Variants of a minibinder against a cyclic diguanosine monophosphate-binding protein

The binder covers a surface where a strand of the target runs through a short loop into a helix, together with residues near the target's C-terminus. The target is a cyclic diguanosine monophosphate-binding protein from Gammaproteobacteria, and the binder is a 75-residue helical protein that meets it mainly through its first two helices. All structures and effects on binding described here are computed predictions, not laboratory measurements.

Target sequence: MTKDQKRAFTRIFFDAETIVSQGNNDCIVQLVDISLRGILIEMLPEQKLAGNTPVEVCIHLGGDLQICMTASIANTRDNRVGLACDFIDVESMTHLRRLVELNTGDTALLERELHLLT

Starting binder sequence: SYSPRMRLIFRLIKTIIELLAKGKVEIDDAVLTAKIMKRNLTEKDKEYVEKHLIEQEIKTGYTKIVNLLMYLLVN

Backbone model:
Amino acid sequence: MTKDQKRAFTRIFFDAETIVSQGNNDCIVQLVDISLRGILIEMLPEQKLAGNTPVEVCIHLGGDLQICMTASIANTRDNRVGLACDFIDVESMTHLRRLVELNTGDTALLERELHLLT
Amino acid sequence: SYSPRMRLIFRLIKTIIELLAKGKVEIDDAVLTAKIMKRNLTEKDKEYVEKHLIEQEIKTGYTKIVNLLMYLLVN
Repeated sequence: MTKDQKRAFTRIFFDAETIVSQGNNDCIVQLVDISLRGILIEMLPEQKLAGNTPVEVCIHLGGDLQICMTASIANTRDNRVGLACDFIDVESMTHLRRLVELNTGDTALLERELHLLT
Repeated sequence: SYSPRMRLIFRLIKTIIELLAKGKVEIDDAVLTAKIMKRNLTEKDKEYVEKHLIEQEIKTGYTKIVNLLMYLLVN
């Protein structure tokens, strides 16, 4: 409760096929949550990501819809990896913003989070 | 030639310009995409981006879109 109140960005929990890639290393991982800042994933113990190397992420929303971004490792805790969004294509941003709007129903909250990205 | 990272940045910029011009994405999505990108640009990156945006304006004539991106990414 208290930790969640300190977070600047709304976290959206949903299950979607998520593929992370570094070079030739592709992994299907568990999406834990997503926000305007990045994603939290859960990896199997045998799955590894190299630090200081860009992580390519594609989240498949069904049909032809996807959110793809280039991310960097922000933190690692047990099996969970926080990935900060470094670059995102504009079509993926459309889908991400829509997800945030639909899950919050609060345009003022969305505007506040958008200002934090500056 | 440019690094793979800079080539990605240029590709993302080109896509913003093209899709905005075609009316296929909303301006708010373009602004958000650019703001995220800006956080990850060094001062040297901004020099390359400025040159790229000038080239895109000359090639496409999309002056308003280019001026918006210049303000968001290079300022």

Each candidate is made from the best design so far and compared with it. All mutations are in the binder.

(1) With D29Y, in helix 2, the modelled interface deteriorates sharply. Asp29 lies against target Met93 and Thr94, hydrogen-bonds to Thr94 and forms a salt bridge with target Arg97. Tyrosine removes the charge and adds bulk, either of which could be responsible, but the candidate cannot be placed reliably on the target.

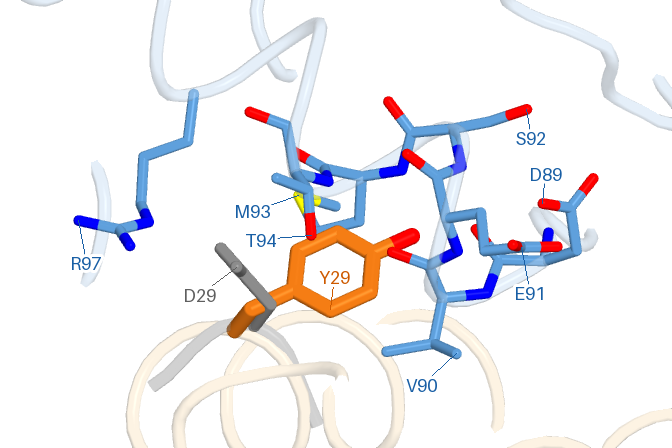
D29Y overlaid on the earlier design's pose, with the old side chain gray, the new one orange and target residues, including Met93, Thr94 and Arg97, blue. Only one of the repeated predictions is pictured each time, with dashes for its possible hydrogen bonds; the text follows the consensus of the predictions, so the two can differ.

(2) L19N in helix 1 is paired with V25L in the following loop, and the modelled interface deteriorates greatly. Leu19 originally rests on target Glu91, and Val25 on target Val90. No dependable binding geometry emerges, and the effect of the more polar asparagine cannot be separated from that of the larger leucine.

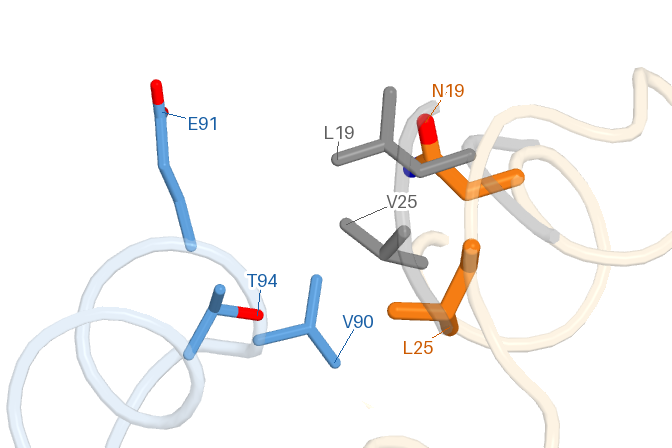
L19N and V25L with target Val90, Glu91 and Thr94.

(3) D29M makes the modelled interface deteriorate severely. Methionine is flexible and slimmer than tyrosine, yet the binder's placement is again uncertain. This suggests that losing aspartate's polar bonds to target Thr94 and Arg97 matters more than the shape of the replacement.

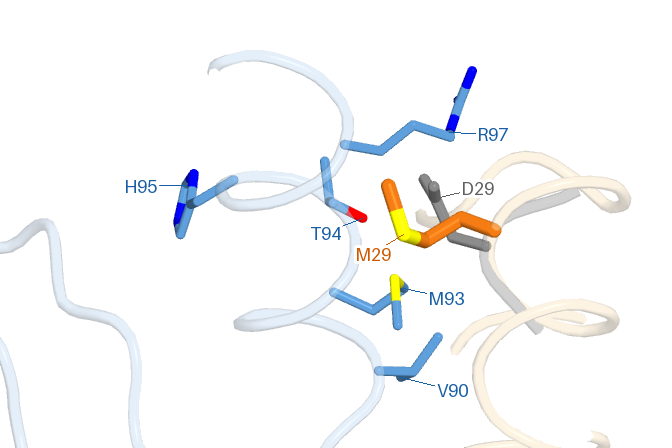
D29M overlaid on the earlier design's pose, near target Met93, Thr94 and Arg97.

(4) With L12I and T15G, both in helix 1, the modelled interface improves. Leu12 touches target Phe87 and Asp89, whereas Ile12 keeps only Asp89, and position 15 merely grazes target Val90 before and after. Binder Asp29 shifts its packing from target Met93 to Arg97, and binder Arg39 leaves target Leu117. These contacts do not clearly explain the gain. Both mutations are carried forward.

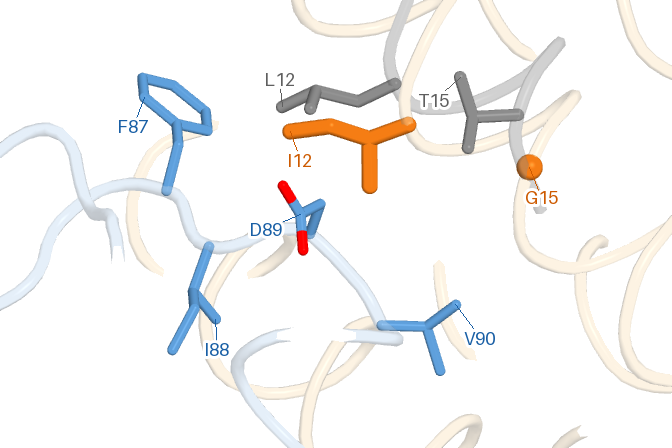
L12I and T15G with target Phe87, Ile88, Asp89 and Val90.

(5) When D29K and R39W enter helix 2 together, the modelled interface deteriorates sharply. Lysine puts a positive charge where aspartate paired with target Arg97, so repulsion is plausible. Tryptophan replaces an arginine that only brushes target Cys85, but its share of the loss is unknown, and the prediction settles on no reliable arrangement.

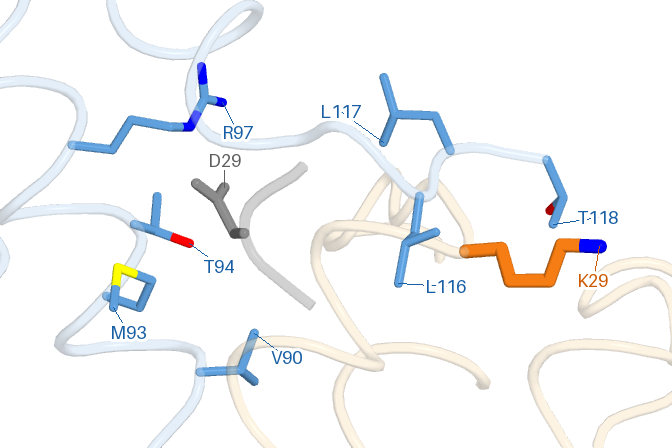
D29K overlaid on the earlier design's pose, with target residues including Thr94 and Arg97.

(6) Under L32M, in helix 2, the modelled interface deteriorates. Leu32 sits against target Met93, Arg97 and Leu114, and methionine trades the Arg97 contact for target Leu117. Both side chains are hydrophobic, so the branched, less flexible leucine probably fits this largely nonpolar patch better.

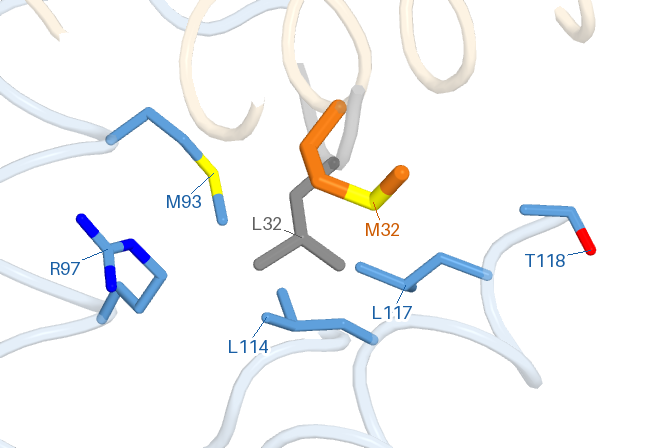
L32M among target Met93, Arg97, Leu114 and Leu117.

(7) The next candidate carries D28I, early in helix 2, and the modelled interface improves substantially. Asp28 touches target Arg97 without forming a salt bridge. Isoleucine keeps that contact and also reaches target Leu114, which suggests that covering nonpolar surface is worth more here than a negative charge. Elsewhere, binder Ile12 gains target Ile88 and binder Asp29 regains target Met93, while binder Leu32 loses target Arg97. D28I is retained.

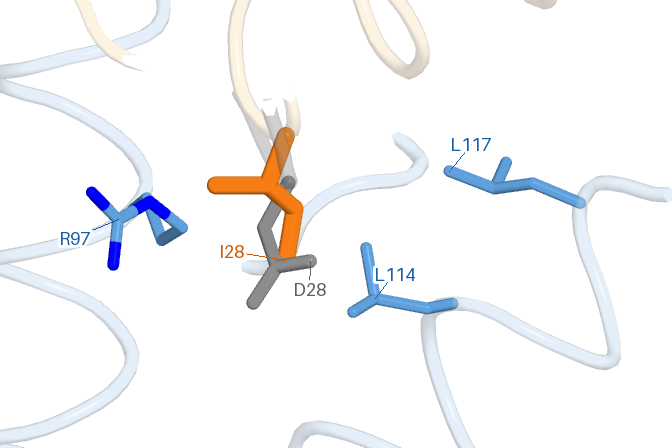
D28I with target Arg97, Leu114 and Leu117.

(8) L19N returns alongside Y71K, and the modelled interface improves. Asn19 touches target Val90 and Glu91 just as the leucine does, and position 71, in helix 4, has no lasting target contact in either form. Binder Lys35 gains target Leu114 and Leu117, and binder Ile12 moves from target Ile88 to Phe87, but other contacts lapse and the cause of the gain is unclear. Both mutations are kept. Tolerance of Asn19 here casts suspicion on V25L in candidate 2, although the surrounding sequence differs.

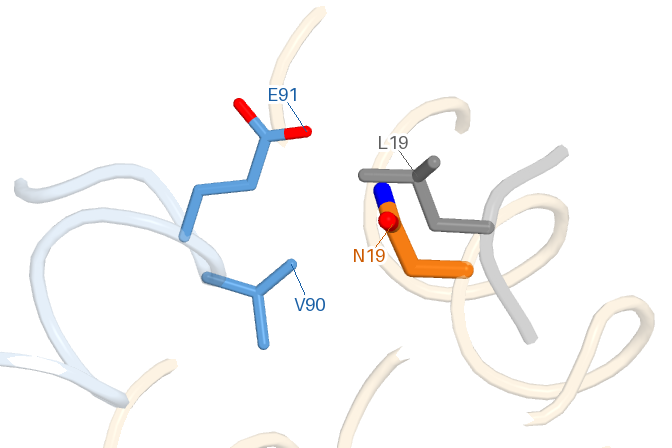
L19N beside target Val90 and Glu91.

(9) With D29H, the modelled interface deteriorates greatly. Histidine preserves the hydrogen bond to target Thr94 and the packing against Thr94 and Arg97, but the salt bridge disappears. Because the other contacts at this position survive, the result points to the negative charge as the important feature of Asp29.

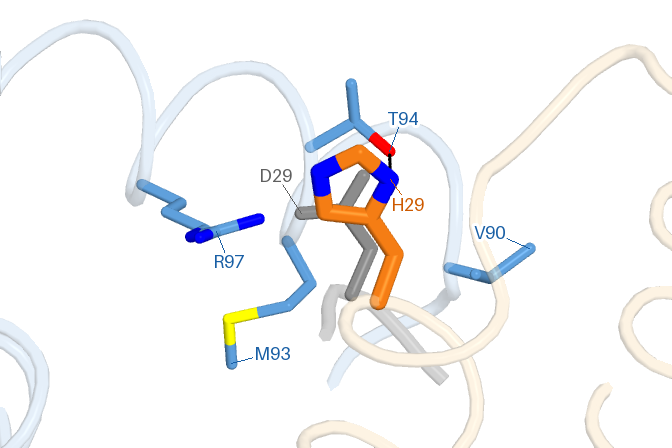
D29H with target Val90, Met93, Thr94 and Arg97.

(10) Combining D29N with R39S makes the modelled interface deteriorate severely. Asparagine, close to aspartate in size but neutral, hydrogen-bonds to target Thr94 and Arg97 without a salt bridge. Ser39 gives up the arginine's contact with target Leu117, while also removing a positive charge near target Arg37. Binder Leu32 and Lys35 both lose target Leu114. Either mutation may contribute, but loss of the negative charge fits every replacement tried at position 29.

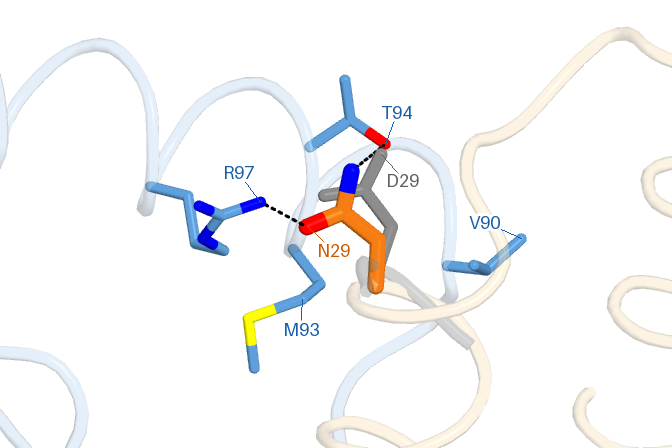
D29N with target Val90, Met93, Thr94 and Arg97.

(11) With K38R, in helix 2, the modelled interface improves. Neither lysine nor arginine makes a persistent target contact here, so any effect is presumably indirect. Along the same helix, binder Ile28 gains target Glu111, binder Leu32 gains target Leu36 and Leu110, and binder Arg39 is no longer close to the like-charged target Arg37. The helix may sit more snugly, though the contacts do not show why. K38R joins the best design so far.

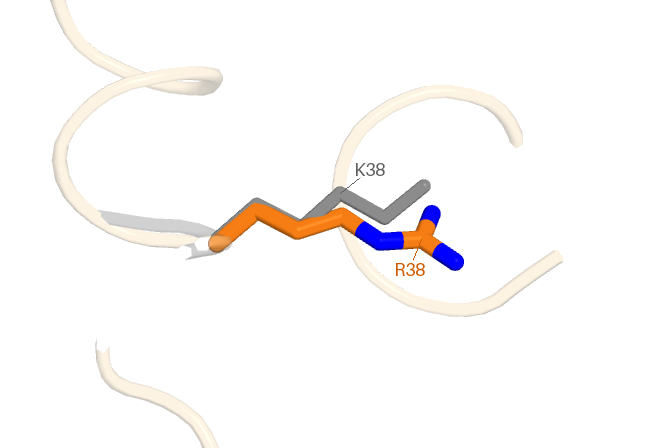
K38R, with no target residue near enough to be drawn.

(12) E26F in the loop and A30M in helix 2 are introduced together, and the modelled interface deteriorates. Position 26 still leans on target Arg97, and position 30 still only skims target Val90. However, binder Ile28 and Leu32 lose the packing gained in the previous candidate. Removing an acid near target Arg97 or adding bulk could each disturb the fit.

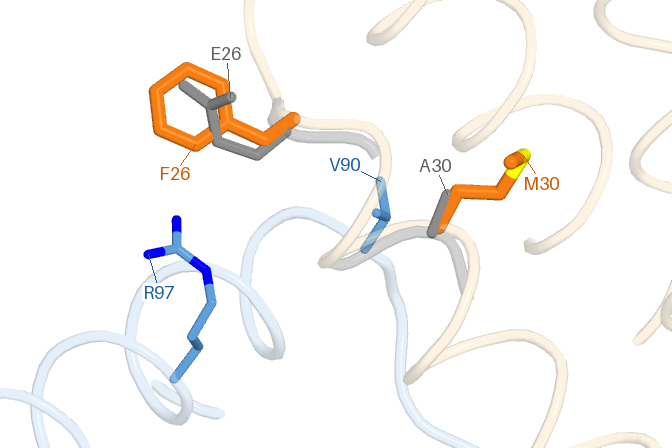
E26F and A30M with target Val90 and Arg97.

(13) For G15Y with E26W, the modelled interface deteriorates sharply. Gly15 in helix 1 scarcely meets target Val90, and Glu26 in the loop rests on target Arg97. Large aromatic rings may crowd these sites, but with no trustworthy structure of the complex, neither mutation can be singled out.

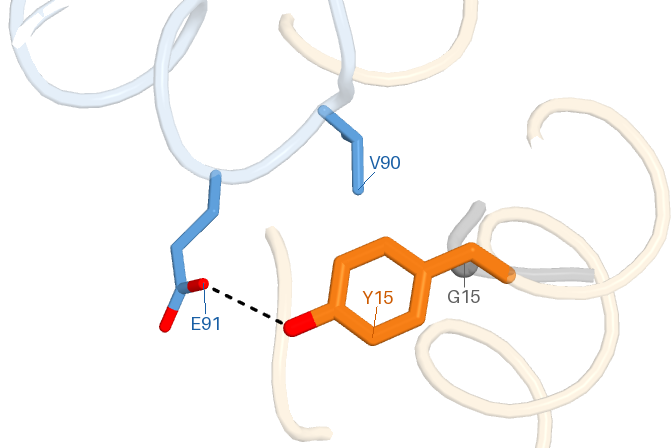
G15Y near target Val90 and Glu91.

(14) N40I, late in helix 2, causes the modelled interface to deteriorate. Both side chains lie against target Asp86 and Phe87, but only asparagine hydrogen-bonds to the Asp86 backbone. Losing that bond is a likely cost. Other contacts also shift, and a new salt bridge from binder Glu26 to target Arg97 does not make up the difference.

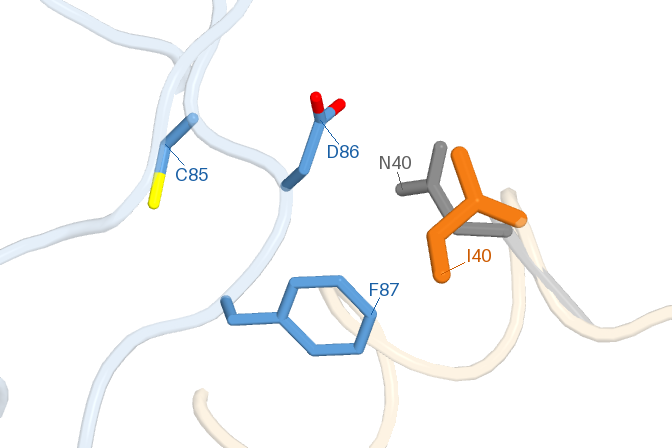
N40I with target Cys85, Asp86 and Phe87.

(15) With N19H and N40Y, the modelled interface deteriorates greatly. His19 keeps target Val90 and adds packing and a hydrogen bond to target Glu91. Tyr40 still touches target Asp86 and Phe87 and hydrogen-bonds to Asp86, but no longer to its backbone. The missing backbone bond is shared with N40I and may matter again, although the two mutations are not separated here.

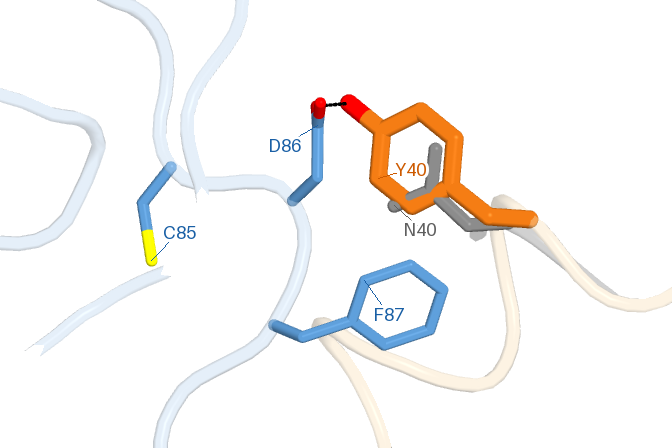
N40Y with target Cys85, Asp86 and Phe87.

(16) After I12Y, in helix 1, the modelled interface deteriorates. Tyrosine retains isoleucine's contacts with target Phe87 and Asp89, adds target Ile88, and reaches target Thr70 with both packing and hydrogen bonding. Meanwhile binder Ile16, Ile28 and Leu32 lose target Val90, Glu111 and Leu36, respectively. The larger ring may gain its local contacts at the expense of the fit elsewhere.

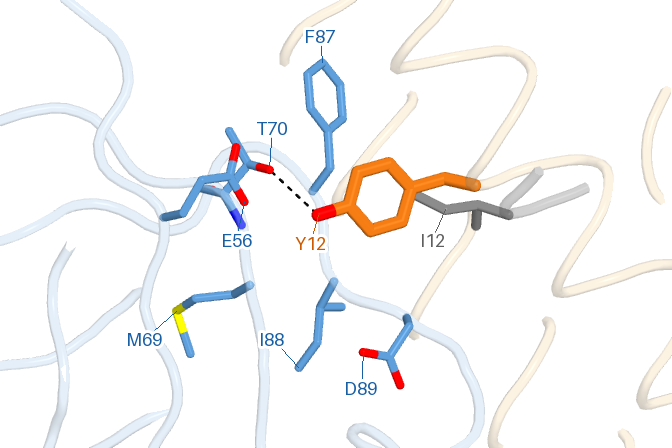
I12Y with target residues including Thr70, Phe87, Ile88 and Asp89.

The best design overall is candidate 11, which carries L12I, T15G, L19N, D28I, K38R and Y71K. Its modelled interface is confidently predicted and greatly improved over the start.

Final binder sequence: SYSPRMRLIFRIIKGIIENLAKGKVEIIDAVLTAKIMRRNLTEKDKEYVEKHLIEQEIKTGYTKIVNLLMKLLVN

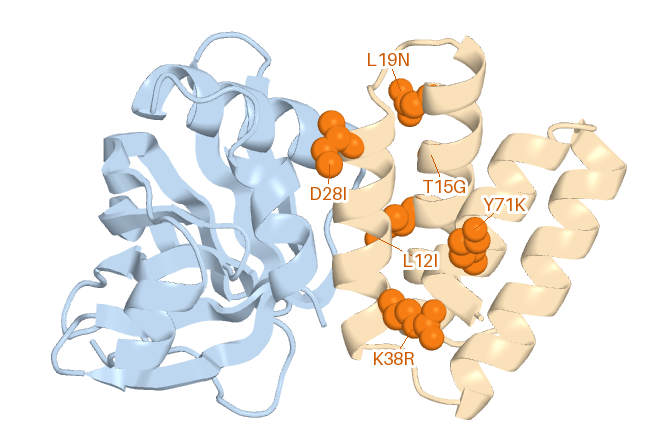
The final complex, with the target pale blue, the binder pale orange and side chains that differ from the start as orange spheres.

Against this target, the predictions most clearly favor aspartate at binder position 29, bonded to target Thr94 and Arg97. Beside it they favor branched hydrophobic side chains: Ile28 against target Arg97, Glu111 and Leu114, and Leu32 against target Leu36, Met93, Leu110 and Leu114. At binder position 40 they prefer asparagine, whose small amide reaches the backbone of target Asp86. Binder Leu8, Ile9, Ile12 and Met37 cover target Phe87, while binder Ile16, Val25 and Thr33 meet target Val90, though most of these positions are untested. Arg38 is favored over lysine despite lying off the interface.

The predictions disfavor neutral or positive residues at binder position 29, methionine at 32, isoleucine at 40 and tyrosine at 12. Aromatic residues at 15, 26 and 40 also appear unfavorable, although they are seen only alongside other mutations. Extra local contacts do not improve predicted binding in these candidates when the salt bridge at 29, the backbone hydrogen bond at 40 or the packing of Ile28 is lost in exchange.